Engineer: How does a small binder hold a surface that is greasy in one spot and acidic in the next? The target is a nuclear transport factor 2 family protein from Verrucomicrobium, possibly one domain of it, and the binder is a nanobody.
Target sequence: MNATACEAPRPLPAHSPAELLANKYVAAMNSQNPDAVARCFDPDALVEDEHRRHTGTIQIHAWISEAFEKYHPMLDVRELTGGDGRITITGLVSGSFDGSPVMLQHQMEHDGWLITHLAIHPAE
Starting nanobody: DVQLVESGGGVVQPGGSLRLSCVASGYTVSTAWNGWYRQAPGKEREKVAHILPDGNTGYADSAKGRFTISRDESKNTVYLQMNSLRPEDTAAYYCRAHLWPLLRSYWGQGTLVTVSS

Predicted starting complex, target first:
Amino acid sequence: MNATACEAPRPLPAHSPAELLANKYVAAMNSQNPDAVARCFDPDALVEDEHRRHTGTIQIHAWISEAFEKYHPMLDVRELTGGDGRITITGLVSGSFDGSPVMLQHQMEHDGWLITHLAIHPAE
Amino acid sequence: DVQLVESGGGVVQPGGSLRLSCVASGYTVSTAWNGWYRQAPGKEREKVAHILPDGNTGYADSAKGRFTISRDESKNTVYLQMNSLRPEDTAAYYCRAHLWPLLRSYWGQGTLVTVSS
Repeated sequence: MNATACEAPRPLPAHSPAELLANKYVAAMNSQNPDAVARCFDPDALVEDEHRRHTGTIQIHAWISEAFEKYHPMLDVRELTGGDGRITITGLVSGSFDGSPVMLQHQMEHDGWLITHLAIHPAE
Repeated sequence: DVQLVESGGGVVQPGGSLRLSCVASGYTVSTAWNGWYRQAPGKEREKVAHILPDGNTGYADSAKGRFTISRDESKNTVYLQMNSLRPEDTAAYYCRAHLWPLLRSYWGQGTLVTVSS
């Protein structure tokens, strides 16, 4: 797959390393398993969520553990796009919070096997 | 106790090669994330390469095509083969292990690489 075009991000190729990583992340999130989520990340990875920064797997594990405990979020993926070391998961997140459900984008940078940067933003 | 001991650094001319070794104890190298970092004087430490338990590898752009990370389970050792060395590769090189069950990284003491004529 040639990802050098100047067009908008495209659907991830089936069975690509990027698609496999995205699916691993989604499965980990939907299993409510903080250890599985942490294993998706580079040891130096950064997560930006709710205007907070979480650096490294200890902070990332703590971040997602708290989110699972408070909100029990479930991610219903609507679109997977990417290219050039990026993945965007656009999906509906439901859970125990005001304003549920909400459409979010999980924007990732990765090295083909591990997430190096994750930013979570409202899609709407 | 997890310990990592680097060796193989030295002085080499531009275009030369070096192989760095990181002997691990307290864990099996094939069960962990292992990587090499470097830090030049006055700069932040940066990742150079890593190897995953399943054997897949990743490289910083500056290392691609020139450096190769590998491991030898029988010696419990991780290697960094550095070819086509340049003056900007001059740095202290550190190996790192990350053990996901512990969510903890361990670092070696570093080995110095100097590339100069």

Analyst: That mixture is the whole problem. The target's Pro43, Trp113 and Leu114 offer nonpolar surface, while its Asp42, Asp44 and Asp111 carry negative charge close by. Its Thr57, Ile58 and His61 form a further patch. In the starting model, the binder's Trp33 and His98 pack against Pro43, Leu52 and Asn56 cover Trp113, Lys47 and Arg96 pair with Asp42 and Asp44, Trp100 lies on Arg39, and Leu103 reaches His61. All of this, structures and binding effects alike, is computed, and only experiments could confirm it.

Engineer: Trial 1 is G58P + L99F. Gly58 is in CDR2 and Leu99 in CDR3, and neither has a steady contact with the target. What happens?

Analyst: The predicted effect is positive, so both mutations carry forward into the incumbent. Pro58 now packs on the target's Asp111 and Trp113, whereas Phe99 still touches nothing steadily. Proline's added nonpolar surface probably suits the tryptophan, but the two changes were not separated.

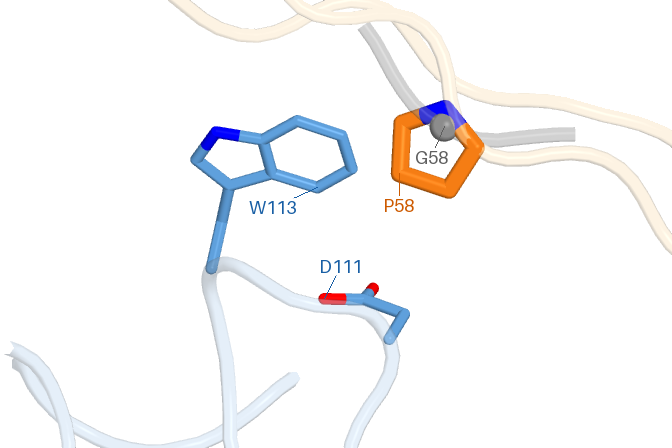
Close-up of G58P, with the old side chain in gray, the new one in orange and the target's Asp111 and Trp113 in blue. Each close-up shows one of several predicted models, with close polar atoms joined by dashes; the text counts only contacts that most of the models share.

Engineer: Trial 2 joins W33V + H98Y. In the incumbent, Trp33 of CDR1 packs on the target's Pro43, and His98 of CDR3 packs on Pro43 and Thr57 and hydrogen-bonds to Thr57.

Analyst: Here the predicted effect is strongly negative, and the incumbent stays. Tyr98 keeps all of the histidine's contacts, but Val33 has no steady one. The likely reason is that valine is too small to replace the tryptophan's surface, though the pair was tested only together.

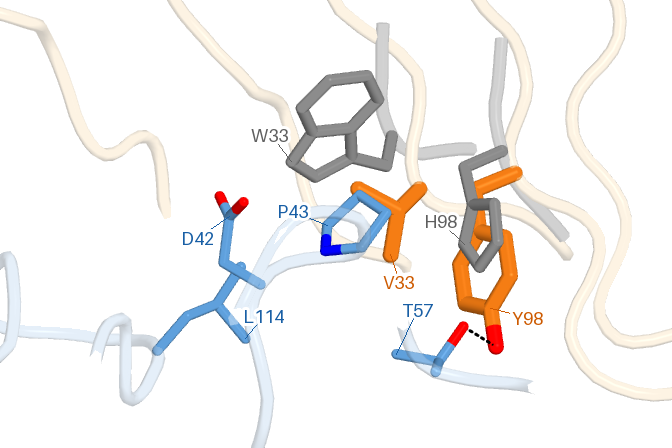
Close-up of W33V and H98Y, with the target's Asp42, Pro43, Thr57 and Leu114.

Engineer: Trial 3 is L52R + L103Y. Leu52, in CDR2, packs on the target's Trp113 and Leu114. Leu103, in CDR3, packs on Thr57, Ile58 and His61.

Analyst: Strongly negative, by prediction; neither mutation is kept. The model places the variant too uncertainly for its new contacts to be read. Putting a charged arginine where leucine met nonpolar surface may contribute, but the tyrosine could matter as much.

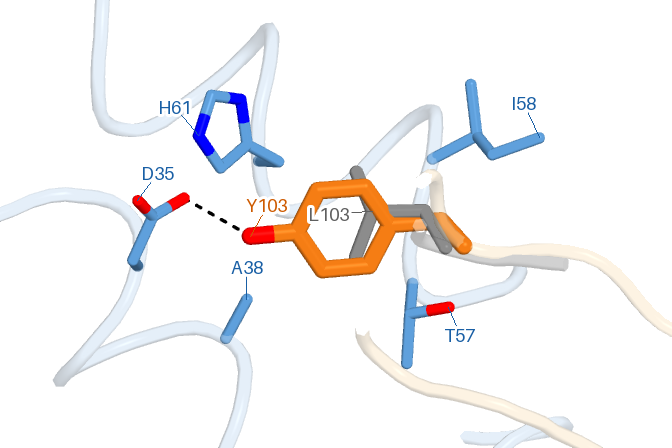
Close-up of L103Y, with the target's Asp35, Ala38, Thr57, Ile58 and His61.

Engineer: Trial 4 changes one residue, R96Y. Arg96 sits in CDR3 and forms a salt bridge with the target's Asp44. Can an aromatic ring stand in?

Analyst: The prediction says no: the effect is strongly negative, and Arg96 stays. No trustworthy placement emerges for Tyr96. Since this mutation stands alone, the loss belongs to it, and the missing positive charge opposite an aspartate is the probable cause.

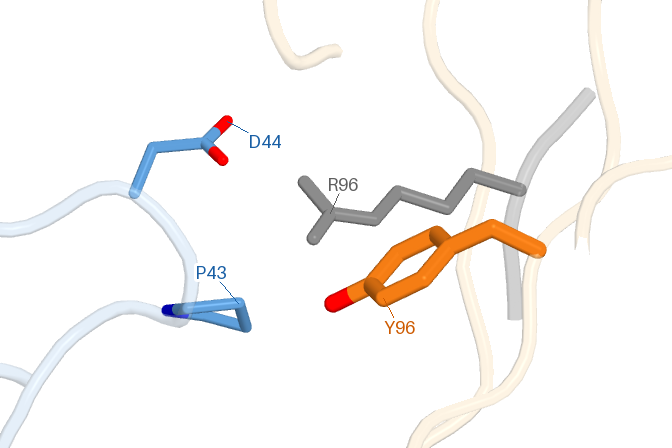
Close-up of R96Y, with the target's Pro43 and Asp44.

Engineer: Trial 5 brings back H98Y, now with L52I. Leu52 still covers the target's Trp113 and Leu114, and His98 still holds Pro43 and Thr57.

Analyst: The predicted effect is neutral, so the incumbent is unchanged. Ile52 packs on Asp111 and Trp113 but loses Leu114; Tyr98 keeps Pro43 and loses Thr57. The binder's Asn56 and Pro58 also come off Trp113, while Lys47 gains a salt bridge with Asp44. Gains and losses may roughly cancel.

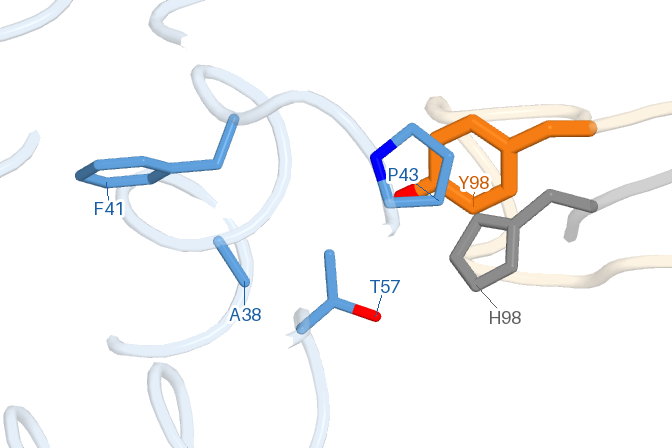
Close-up of H98Y, with the target's Ala38, Phe41, Pro43 and Thr57.

Engineer: Trial 6 tests position 52 by itself with L52Y. Tyrosine could stack on the target's Trp113 and also offer a hydroxyl.

Analyst: The predicted effect is negative, and Leu52 remains. Tyr52 does hold Trp113 and Leu114, and it adds a hydrogen bond to Asp111. However, the neighboring Pro58 loses its packing on Trp113, perhaps because the larger ring crowds it.

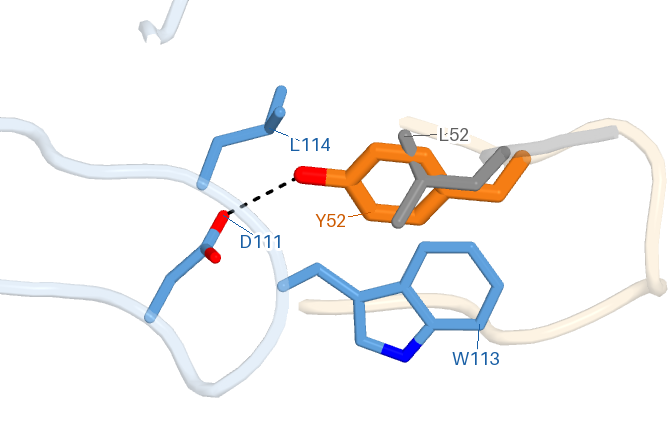
Close-up of L52Y, with the target's Asp111, Trp113 and Leu114.

Engineer: Trial 7 is N56R + L103P. Asn56, in CDR2, packs on and hydrogen-bonds to the target's Trp113, and Leu103 fills the Thr57, Ile58 and His61 patch.

Analyst: A strongly negative effect is predicted, and the incumbent stands. The variant has no reliable pose, so there are no new contacts to interpret. Proline offers less side chain than leucine to fill that patch, but the arginine may share the blame.

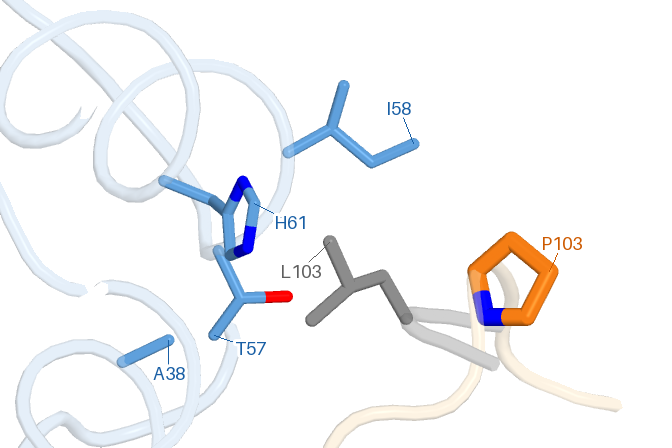
Close-up of L103P, the variant laid onto the earlier design's pose, with the target's Ala38, Thr57, Ile58 and His61.

Engineer: Trial 8 repeats L103P with a different partner, D54Y. Asp54, in CDR2, makes only marginal contact with the target's Trp113.

Analyst: Again the prediction is strongly negative, and again the pose is too uncertain to read. Neither mutation is adopted. Two different partners with the same result make Pro103 a suspect, without proving it, because it never appears alone.

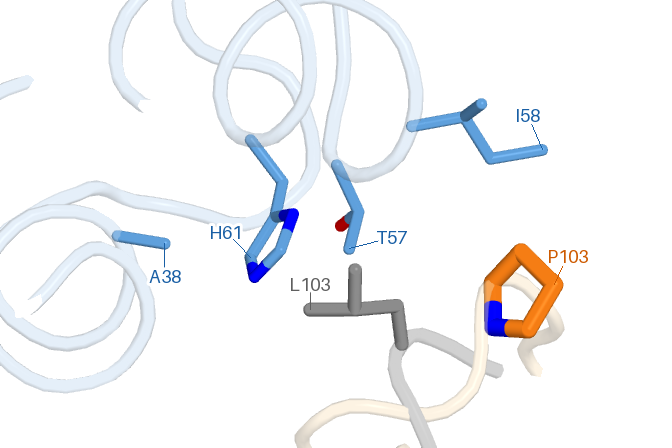
Close-up of L103P, with the target's Ala38, Thr57, Ile58 and His61.

Engineer: Trial 9 isolates position 56 with N56V. Valine is close to asparagine in size but cannot hydrogen-bond through its side chain. Does the target's Trp113 mind?

Analyst: It appears to: the predicted effect is strongly negative, and Asn56 stays. Val56 still packs on Trp113, but the hydrogen bond is gone. Elsewhere, Tyr37 loses its packing on Asp44 and His98 its packing on Thr57. The lost polar contact is a plausible reason.

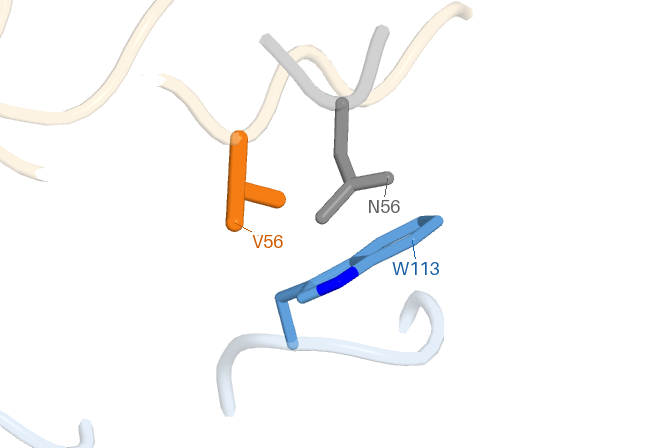
Close-up of N56V, with the target's Trp113.

Engineer: Trial 10 returns to CDR1 with W33L. Trp33 packs on the target's Pro43, and leucine is smaller but still nonpolar.

Analyst: The effect is predicted to be positive, and W33L joins the incumbent. Leu33 packs on both Pro43 and Leu114. Lys47 adds a salt bridge with Asp111 and Arg96 packs on Pro43, although Tyr37 loses its contacts with Asp44. A flexible nonpolar side chain probably fits between the proline and the leucine.

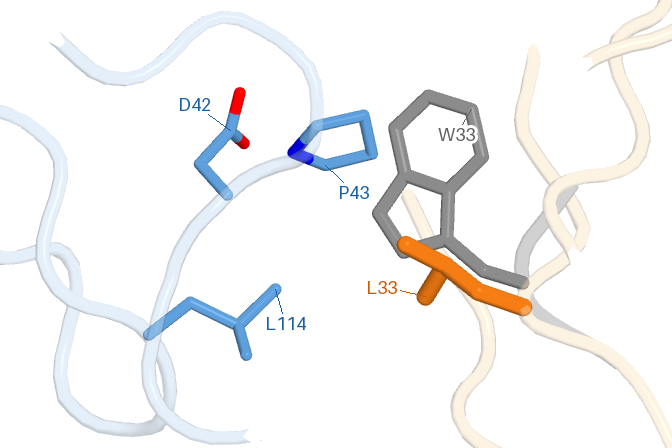
Close-up of W33L, with the target's Asp42, Pro43 and Leu114.

Engineer: Trial 11 is T28P, also in CDR1. Thr28 has no steady contact with the target.

Analyst: No real change is predicted, so the incumbent keeps Thr28. Pro28 touches nothing steadily either, which fits a position away from the interface.

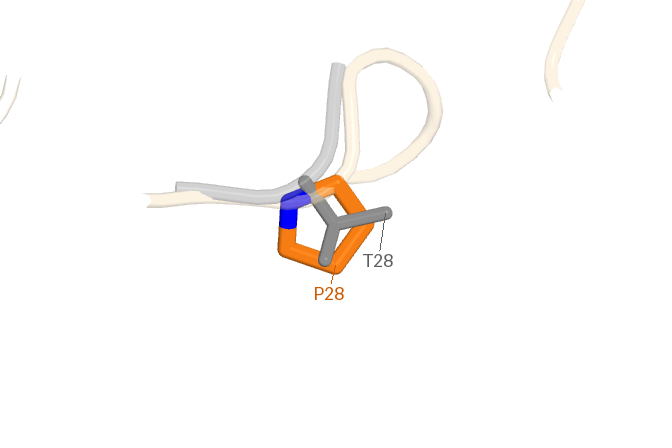
Close-up of T28P, with no target residue near enough to be drawn.

Engineer: Trial 12 pairs H98N + L103I. His98 packs on the target's Pro43 and hydrogen-bonds to Thr57; Leu103 packs on Thr57, Ile58 and His61. Both replacements look fairly conservative.

Analyst: Even so, the predicted effect is strongly negative, and both are dropped. Asn98 keeps Pro43 but loses the hydrogen bond to Thr57. Ile103 only grazes Thr57 and Ile58 and no longer reaches His61. Weaker contact at both positions probably adds up, and the shares cannot be divided.

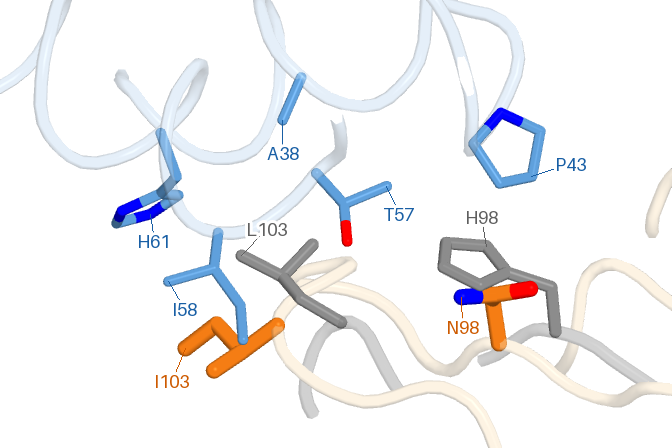
Close-up of H98N and L103I, with the target's Ala38, Pro43, Thr57, Ile58 and His61.

Engineer: Trial 13 is P58W. Pro58 packs on the target's Asp111 and Trp113. Would a much larger aromatic surface do more?

Analyst: The predicted effect is negative, and Pro58 stays. Trp58 touches the same two residues, while Leu33 loses Leu114 and Asn56 loses its hydrogen bond to Trp113. The added bulk may disturb its neighbors without reaching anything new.

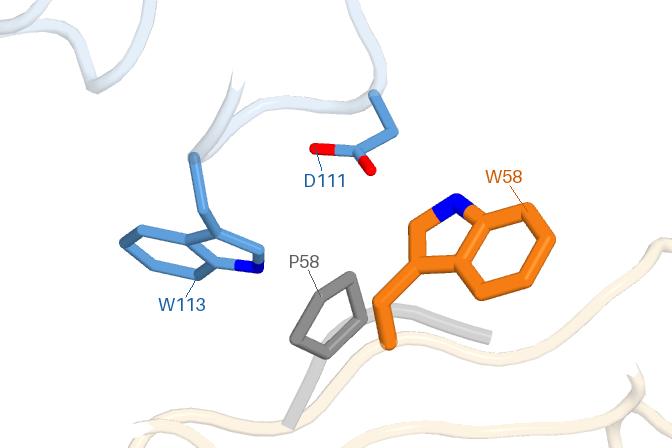
Close-up of P58W, with the target's Asp111 and Trp113.

Engineer: Trial 14 is N56I + H98I. Asn56 packs on and hydrogen-bonds to the target's Trp113; His98 packs on Pro43 and hydrogen-bonds to Thr57.

Analyst: Strongly negative again in the prediction, with no dependable pose, so the incumbent holds. Isoleucine's side chain cannot make either hydrogen bond, which may explain the drop, though the two mutations are not separated.

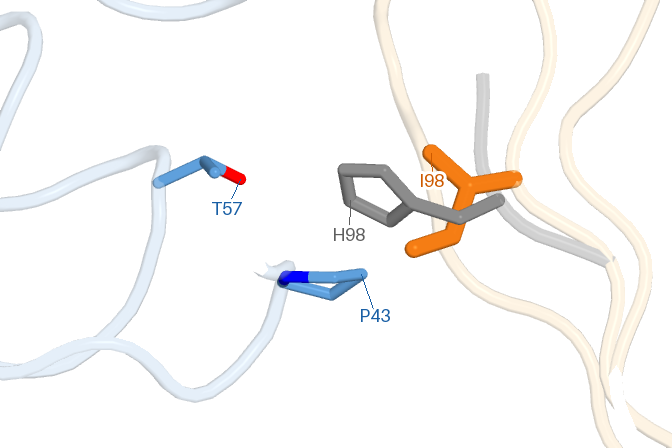
Close-up of H98I, the variant laid onto the earlier design's pose, with the target's Pro43 and Thr57.

Engineer: Trial 15 is P101S, in CDR3. Pro101 has no steady contact, but it sits beside Trp100, which lies against the target.

Analyst: This one is predicted to be positive, and P101S is carried forward. Ser101 still touches nothing steadily. Its neighbor Trp100 gains packing on Ala38 and a hydrogen bond to the backbone of Phe41, and His98 regains Thr57. Replacing proline may let the loop settle better, but that is only an inference.

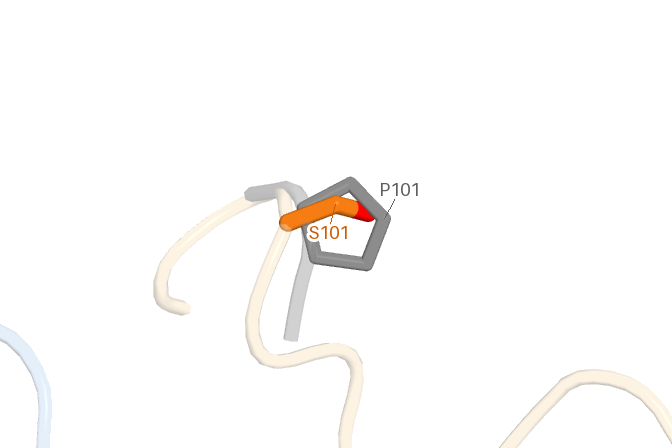
Close-up of P101S, with no target residue near enough to be drawn.

Engineer: Trial 16 is L52V + P53R. Leu52 packs on the target's Trp113 and Leu114, and Pro53 barely meets Arg39.

Analyst: The predicted effect is negative, and the incumbent remains. Neither Val52 nor Arg53 makes a steady contact. Valine is probably too short to cover Trp113, and an arginine facing the target's Arg39 brings like charges together; the trial cannot weigh one against the other.

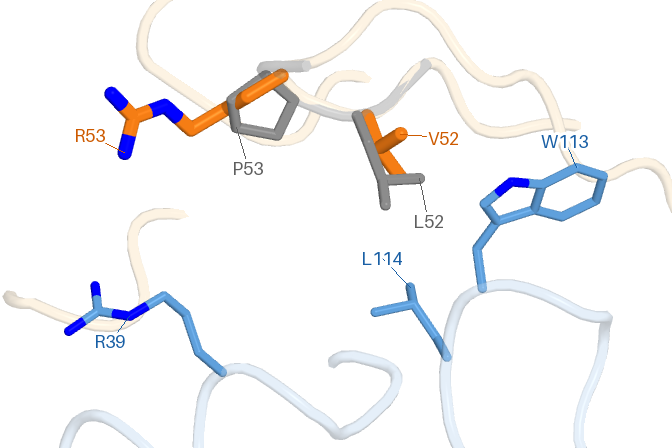
Close-up of L52V and P53R, with the target's Arg39, Trp113 and Leu114.

Engineer: So which design finishes as the best?

Analyst: The one from trial 15, which carries G58P, L99F, W33L and P101S. Its predicted improvement over the start is large, and its modelled interface is confident.
Final nanobody: DVQLVESGGGVVQPGGSLRLSCVASGYTVSTALNGWYRQAPGKEREKVAHILPDGNTPYADSAKGRFTISRDESKNTVYLQMNSLRPEDTAAYYCRAHFWSLLRSYWGQGTLVTVSS

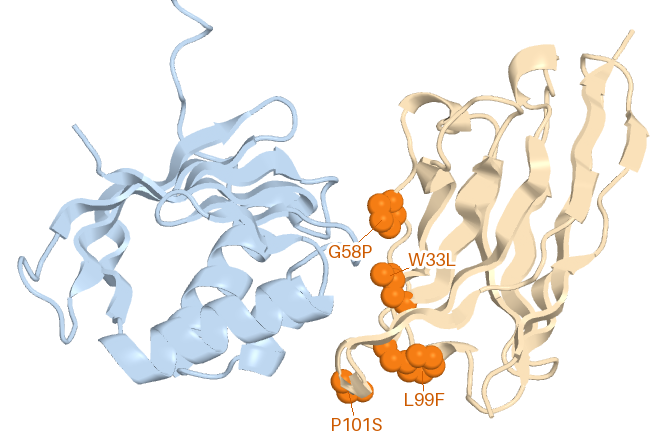
The whole final complex, with the target in pale blue, the binder in pale orange and the side chains that differ from the start as orange spheres.

Engineer: What does this target want from a binder?

Analyst: The predictions favor medium-sized nonpolar side chains over the greasy patch: Leu33 on Pro43 and Leu114, Leu52 on Trp113 and Leu114, Pro58 beside Trp113. Larger rings at 52 and 58 score no gain in contact worth their cost, and valine loses contact at 33 and 52, though always alongside another mutation. Isoleucine at 52 is tolerated in its one paired trial.

Position 56 favors asparagine, which is polar yet able to pack on Trp113; valine alone is strongly unfavorable there. Position 96 needs positive charge for Asp44. Lys47 pairs with Asp42 and Asp111 in the final model, and Trp100 spans Ala38, Arg39 and Leu114, but neither was varied, so their importance is inferred from contacts alone.

At 98, histidine both packs and hydrogen-bonds; tyrosine is tolerated in one pairing, while asparagine and isoleucine appear only in poor ones. At 103, keep leucine: every pair that replaces it is strongly negative, though none isolates it. Finally, avoid judging a residue only by its own contacts, since P101S touches nothing and is still predicted to help.